The binder covered a mostly helical surface of a DUF1801 domain-containing protein from Cytophagales, where aromatic and aliphatic side chains lay among polar ones and extended into neighbouring loops. All structures and effects on binding were computed, not measured.

Target sequence: MSPLKSLFRKKKSVAESPDPHRKSNIYVDVVLAQLIQNLERDKENLNHTLASQVGYFHLIIPKDLSHSLASDWIAIRHFVGFEDSVDIFDAEKMKAPIRKRASQFTQADIEELMTMLYALQAKLNAEHNH

Starting minibinder, 64 residues: MKKKEIKPTPEQFEELVSFFADPFINSPFFPEEQLKRWWDYRGLDSEQFEPFIEAVLKRIKESQ

Predicted complex (target, then binder):
Amino acid sequence: MSPLKSLFRKKKSVAESPDPHRKSNIYVDVVLAQLIQNLERDKENLNHTLASQVGYFHLIIPKDLSHSLASDWIAIRHFVGFEDSVDIFDAEKMKAPIRKRASQFTQADIEELMTMLYALQAKLNAEHNH
Amino acid sequence: MKKKEIKPTPEQFEELVSFFADPFINSPFFPEEQLKRWWDYRGLDSEQFEPFIEAVLKRIKESQ
């Protein structure tokens, strides 16, 4: 890709483009670890309790992750029924999509969710292990 | 260019407090830094963040 005029590209890229070499925010490690721990604690009842964890799904913001991990996280959000555009001032609207999806989880779905979360955690830890 | 912050009404503020207190009632960890990043990401009134954190922590304590 040939660069445009550096002045125009610099202004446009800095203002609106994400940093292509960005690394994940280190505080995401802690939030993700706590989410995983909560889900492990409630694993026998996860189809009833997952929606109570919707705050963690909001707190891990894709832009706080490297580009490759952000797409992994967005896939996890989609798997649990997370909807980014719901009204944040209505707790039931935030919880309802996840509650509906989780009520349909089989044991295999629960295992798939945990597998995706562990994989994300491992990649995130590897990013920060240097 | 200045970006206008969203000012939750008292009712909306209380909904957010309840929403973010629930997942942390049984957690030994309270993620204030990530809550700040989320608050800013959503464009919420920065002057209300400290009162929001105080209200969430109070709700958690009252639930224990």
């Amino acid at each position: 890709m040939s660069p445009l005029k550096s002045l125009f590209r610099k202004k446009k890229s800095v203002a609106e483009s994400p940093d292509p070499h960005r690394k994940s925010n280190i505080y995401v490690d802690v939030v993700l670890a706590q989410l995983i721990q909560n889900l492990e604690r409630d694993k026998e009842n996860l189809n009833h309790t997952l929606a109570s964890q919707v705050g963690y799904f909001h707190l891990i913001i894709p832009k706080d992750l490297s580009h490759s991990l952000a797409s992994d996280w967005i896939a996890i959000r989609h798997f649990v029924g997370f909807e980014d555009s719901v009204d944040i001032f209505d707790a039931e609207k935030m919880k309802a999509p996840i509650r509906k999806r989780a009520s349909q989880f089989t044991q295999a779905d629960i295992e798939e969710l945990m597998t995706m979360l562990y994989a994300l955690q491992a990649k995130l830890n590897a990013e920060h292990n240097h | 260019m200045k970006k206008k912050e969203i000012k939750p009404t008292p009712e909306q503020f209380e909904e957010l407090v309840s929403f973010f207190a629930d997942p942390f009632i049984n957690s030994p960890f309270f993620p204030e830094e990530q809550l700040k990043r989320w608050w800013d990401y959503r464009g919420l009134d920065s002057e209300q963040f400290e009162p929001f954190i105080e209200a969430v922590l109070k709700r958690i304590k009252e639930s224990q």

Each round mutated the template, meaning the best design so far, and was compared with it.

## Round 1: position 27

The mutation p.Ser27Asn was predicted to keep affinity about unchanged. In the binder's loop between helices 1 and 2, serine had only grazed target Gln34 and Tyr56. Asparagine rested against Gln34 and hydrogen-bonded to Tyr56, without evident benefit, and was not retained.

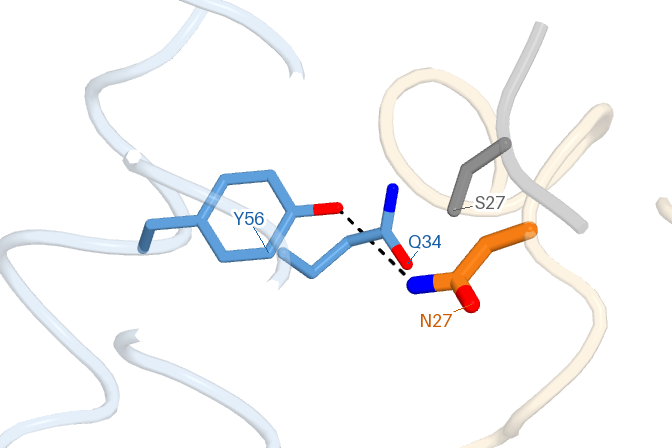
The p.Ser27Asn site with target Gln34 and Tyr56, showing the old side chain in gray, the new one in orange and target residues in blue. Here and below, any dashes link polar atoms that lie close in one sampled model; the text goes by what most predictions agree on, which may be fewer bonds.

## Round 2: positions 12 and 38

Together, p.Gln12Trp and p.Trp38Phe were expected to lower affinity sharply. Binder Gln12 in helix 1 had contacted target Phe89, and Trp38 in helix 2 had lain against target His58, Leu59 and Ile88. The variant could not be placed reliably, and the two effects could not be separated.

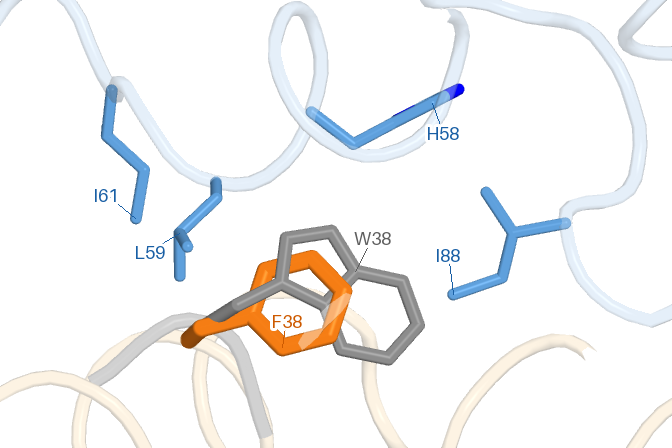
The p.Trp38Phe site with target His58, Leu59, Ile61 and Ile88.

## Round 3: position 41

The p.Tyr41Ile variant was predicted to be the weaker binder. The helix 2 tyrosine had contacted target Ile61 and Lys63, whereas isoleucine reached only Ile61. Binder Trp38 gained a hydrogen bond to target His58, but binder Glu15, Phe20 and Gln34 lost contacts. A short, branched side chain may have fitted this surface less well than a flat ring.

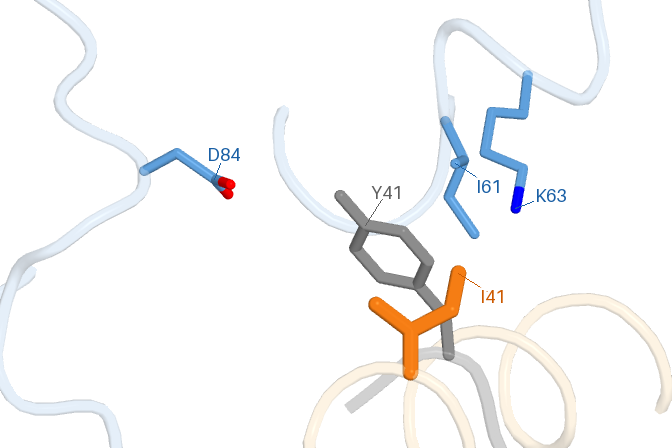
The p.Tyr41Ile site with target Ile61, Lys63 and Asp84.

## Round 4: position 34

The computed effect of p.Gln34Tyr was detrimental. In helix 2, glutamine had contacted target Val31 and Leu59 and hydrogen-bonded to the Leu59 backbone. Tyrosine kept these interactions, also reached target Tyr27, Val28 and Ile60, and hydrogen-bonded to Asp64. However, binder Phe20 lost target Gly55 and binder Trp38 lost target His58, suggesting that the rigid ring disturbed neighbouring packing.

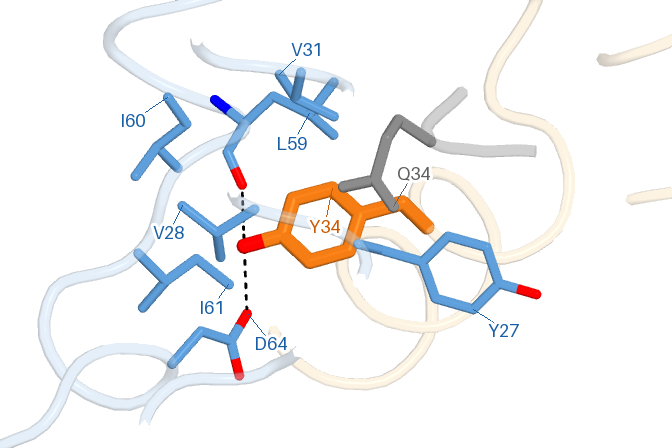
The p.Gln34Tyr site with target Tyr27, Val28, Val31, Leu59, Ile60 and Asp64.

## Round 5: position 41

The mutation p.Tyr41Phe left modelled affinity about the same and was not retained. Like isoleucine, phenylalanine kept target Ile61 and lost Lys63. The aromatic ring therefore seemed to matter more than the hydroxyl or the Lys63 contact.

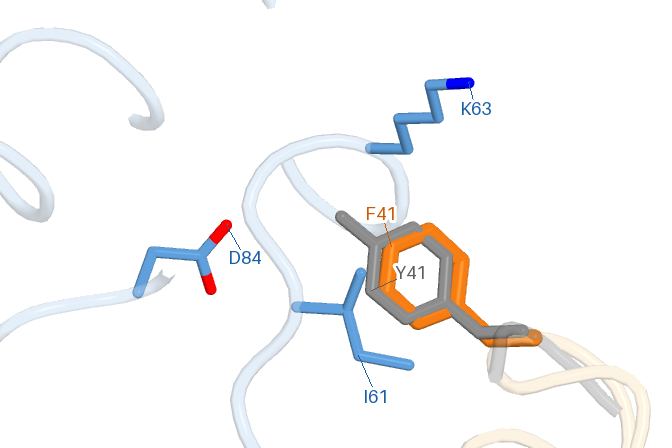
The p.Tyr41Phe site with target Ile61, Lys63 and Asp84.

## Round 6: position 38

On its own, p.Trp38Gln was expected to lower affinity greatly. No dependable binding arrangement emerged. The smaller, polar glutamine probably could not replace the broad indole surface against target His58, Leu59 and Ile88.

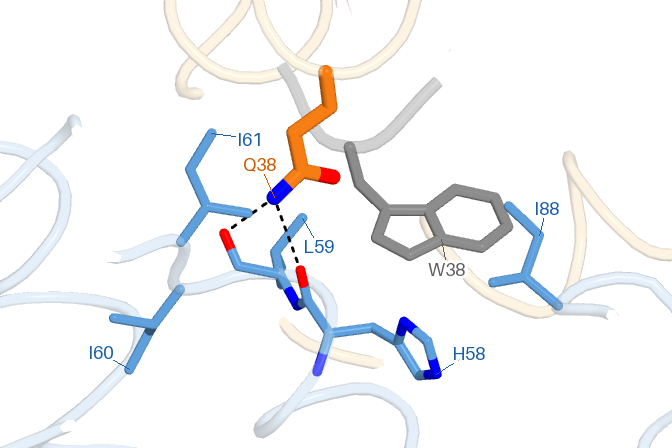
The p.Trp38Gln site with target His58, Leu59, Ile61 and Ile88.

## Round 7: position 29

The p.Phe29Tyr variant was predicted to bind about as well as the template, which stayed in place. This loop residue kept its contact with target Val30 and exchanged packing against target Gln34 for a hydrogen bond through its own backbone. The site apparently had room for a hydroxyl.

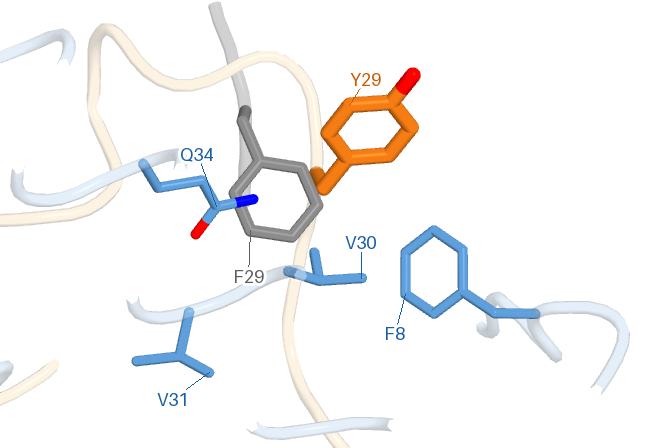
The p.Phe29Tyr site with target Val30, Val31 and Gln34.

## Round 8: position 20

The computed effect of p.Phe20Trp was strongly beneficial, and the variant became the template. In helix 1, phenylalanine had covered target Gly55 and Leu59, and tryptophan extended to His58 as well. Glycine leaves space on a helix surface, which the larger ring plausibly filled. Nearby, binder Phe19 lost target His58, binder Phe24 and Trp38 lost target Leu59, and binder Tyr41 gained target Asp84.

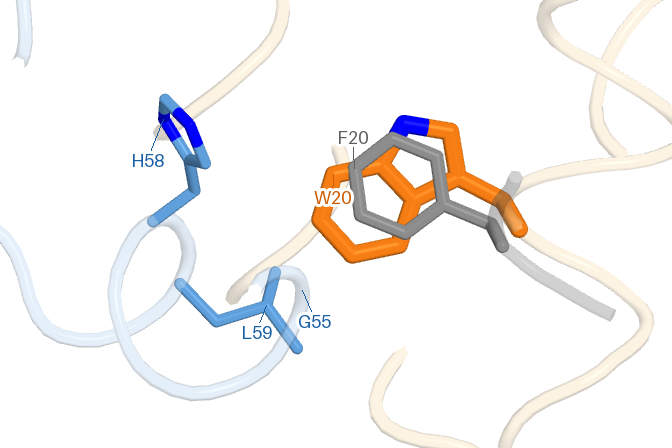
The p.Phe20Trp site with target Gly55, His58 and Leu59.

## Round 9: positions 34 and 37

Combining p.Gln34Arg and p.Arg37Asn in helix 2 kept predicted affinity about level, and neither was retained. Binder Arg37 had formed a salt bridge with target Asp64, which asparagine scarcely reached. Arg34 formed that bridge instead, kept the hydrogen bond to the target Leu59 backbone and added contact with Val28. Moving the positive charge may thus have balanced a loss with a gain.

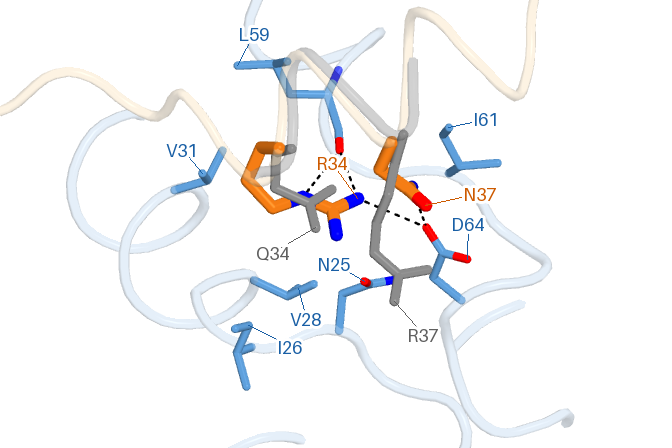
The p.Gln34Arg and p.Arg37Asn sites with target Val28, Val31, Leu59, Ile61 and Asp64.

## Round 10: positions 8 and 38

The pair p.Pro8Trp and p.Trp38Ser was expected to lower affinity severely, and the variant's position on the target was uncertain. Binder Pro8, in the N-terminal loop, had touched target Phe89, while Trp38 had contacted target His58 and Ile88. Given round 6, losing the indole was a likely cause, although Trp8 could have contributed.

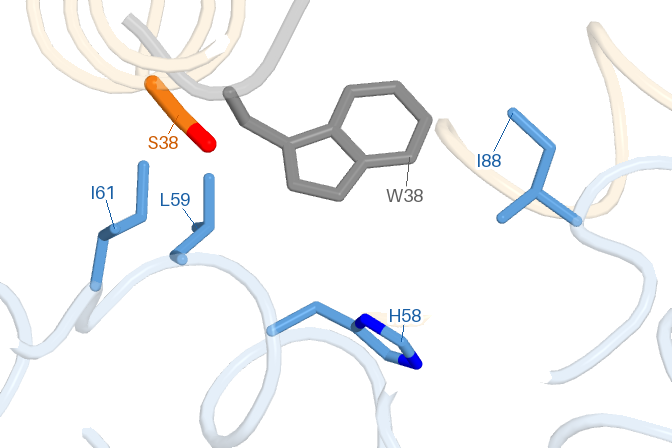
The p.Trp38Ser site with target His58, Leu59, Ile61 and Ile88, with the variant laid onto the earlier design's pose.

## Round 11: position 27

The p.Ser27Ala variant was predicted to be neither stronger nor weaker, and was set aside. Serine had brushed target Gln34, and alanine brushed Tyr56 instead. Both contacts were marginal, consistent with a minor role for this loop side chain.

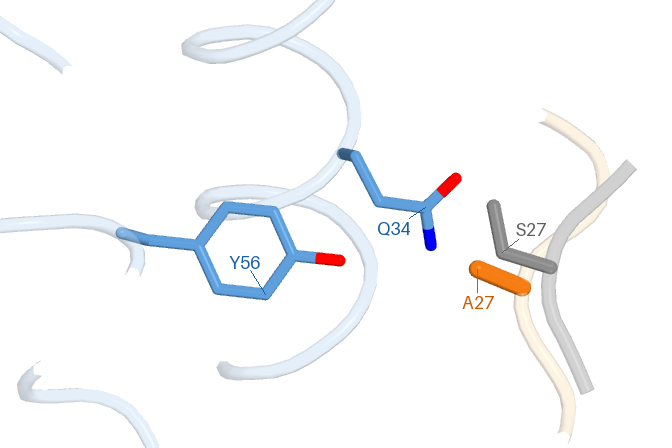
The p.Ser27Ala site with target Gln34 and Tyr56.

## Round 12: positions 27 and 42

The joint computed effect of p.Ser27Asp and p.Arg42Pro was highly detrimental, with no trustworthy model of the complex. Binder Arg42 in helix 2 had contacted target Ile88 and engaged Asp84 through a salt bridge and a backbone hydrogen bond. Proline lacks the charge and tends to disrupt helices, making it the likelier cause, but the new charge at position 27 was not tested alone.

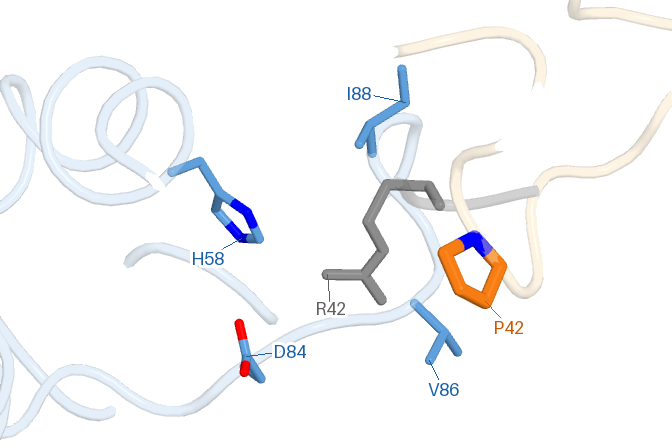
The p.Arg42Pro site with target His58, Asp84, Val86 and Ile88.

## Round 13: positions 23 and 42

Together, p.Pro23Gln and p.Arg42Lys raised predicted affinity, and both entered the template. Binder Pro23 in helix 1 had rested on target Tyr56. Glutamine lay against target Gly55, hydrogen-bonded to the Ser52 and Gly55 backbones, and bonded to Tyr56 through its own backbone. Lys42 preserved arginine's interactions with target Asp84 and Ile88, and binder Phe24 regained target Leu59. The new hydrogen bonds offered a plausible explanation, though neither mutation was isolated.

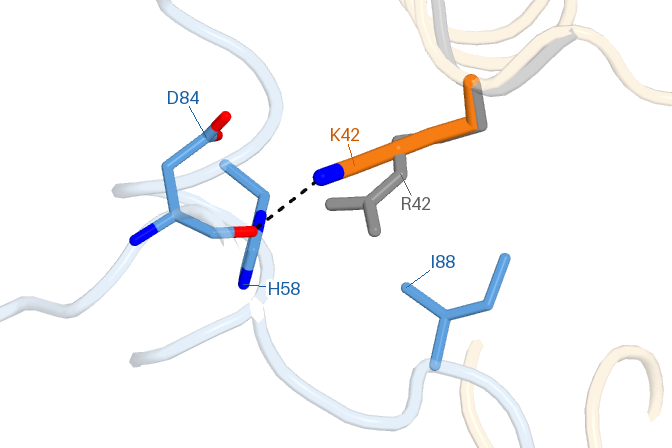
The p.Arg42Lys site with target His58, Asp84 and Ile88, with the old binder laid onto the new pose.

## Round 14: positions 15 and 33

The mutations p.Glu15Lys and p.Glu33Gln were expected to leave affinity essentially intact and were not retained. Binder residue 15 in helix 1 still contacted target Phe89, and residue 33 in helix 2 still contacted target Tyr27. Neither glutamate had formed a salt bridge with the target, which may explain the tolerance.

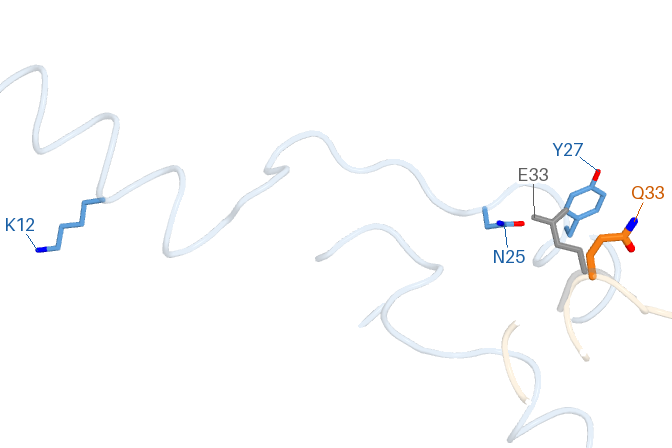
The p.Glu33Gln site with target Lys12, Asn25 and Tyr27.

## Round 15: position 27

Rebuilt on the updated template, the p.Ser27Ala variant was again predicted to bind comparably and was set aside. Serine now hydrogen-bonded to target Gln34, whereas alanine only skimmed Tyr56. Binder Gln34 also lost its bond to target Asp64, while binder Phe29 gained contact with target Gln34. Neither lost bond appeared essential.

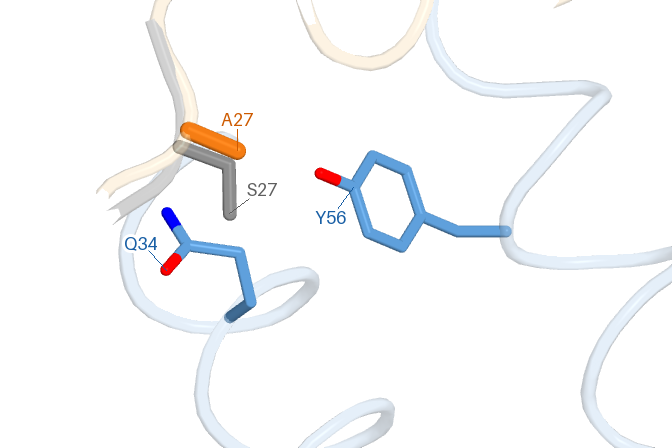
The p.Ser27Ala site with target Gln34 and Tyr56.

## Round 16: position 8

Little effect on affinity was expected from p.Pro8Leu, and the template was kept. Leucine, also nonpolar, maintained this loop's contact with target Phe89, although binder Leu44 lost its contact with the same ring.

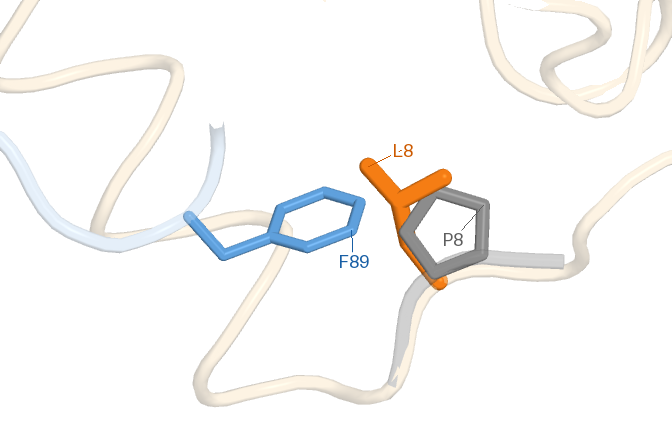
The p.Pro8Leu site with target Phe89.

## Final design and target preferences

The best design carried p.Phe20Trp, p.Pro23Gln and p.Arg42Lys. Its interface was modelled with confidence, and it was predicted to bind far better than the starting design.

Final sequence: MKKKEIKPTPEQFEELVSFWADQFINSPFFPEEQLKRWWDYKGLDSEQFEPFIEAVLKRIKESQ

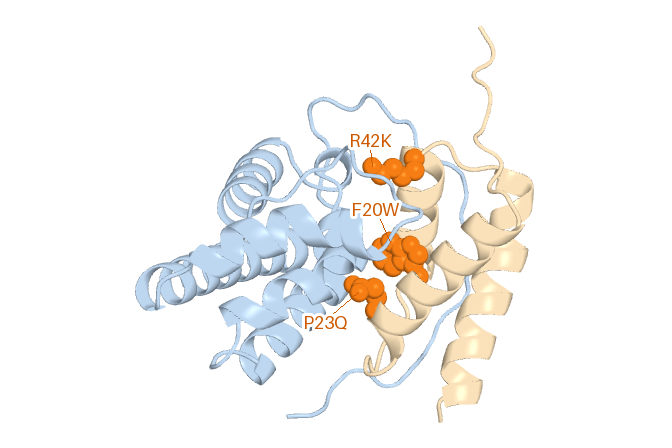
The whole final complex, with the target in pale blue, the binder in pale orange and side chains that differ from the start as orange spheres.

The predictions favored large aromatic side chains over target Gly55, His58, Leu59 and Ile88, supplied by tryptophans at binder positions 20 and 38. They also favored an aromatic ring at position 41, against target Ile61. Binder Phe19, Phe24 and Leu35 extended this nonpolar face, and Leu16 and Leu44 lay against target Phe89, though none of these was varied.

Around that core, the favored design placed Gln23 against the target backbone at Ser52 and Gly55, a flexible side chain at position 34 bonded to the target Leu59 backbone, and positive charges near target Asp64 (from position 37 or 34) and Asp84 (from position 42). Binder positions 8, 15, 27, 29 and 33 accepted some substitutions without predicted gain. The predictions argued against replacing Trp38, against isoleucine at 41 and tyrosine at 34, and, less certainly, against proline at 42.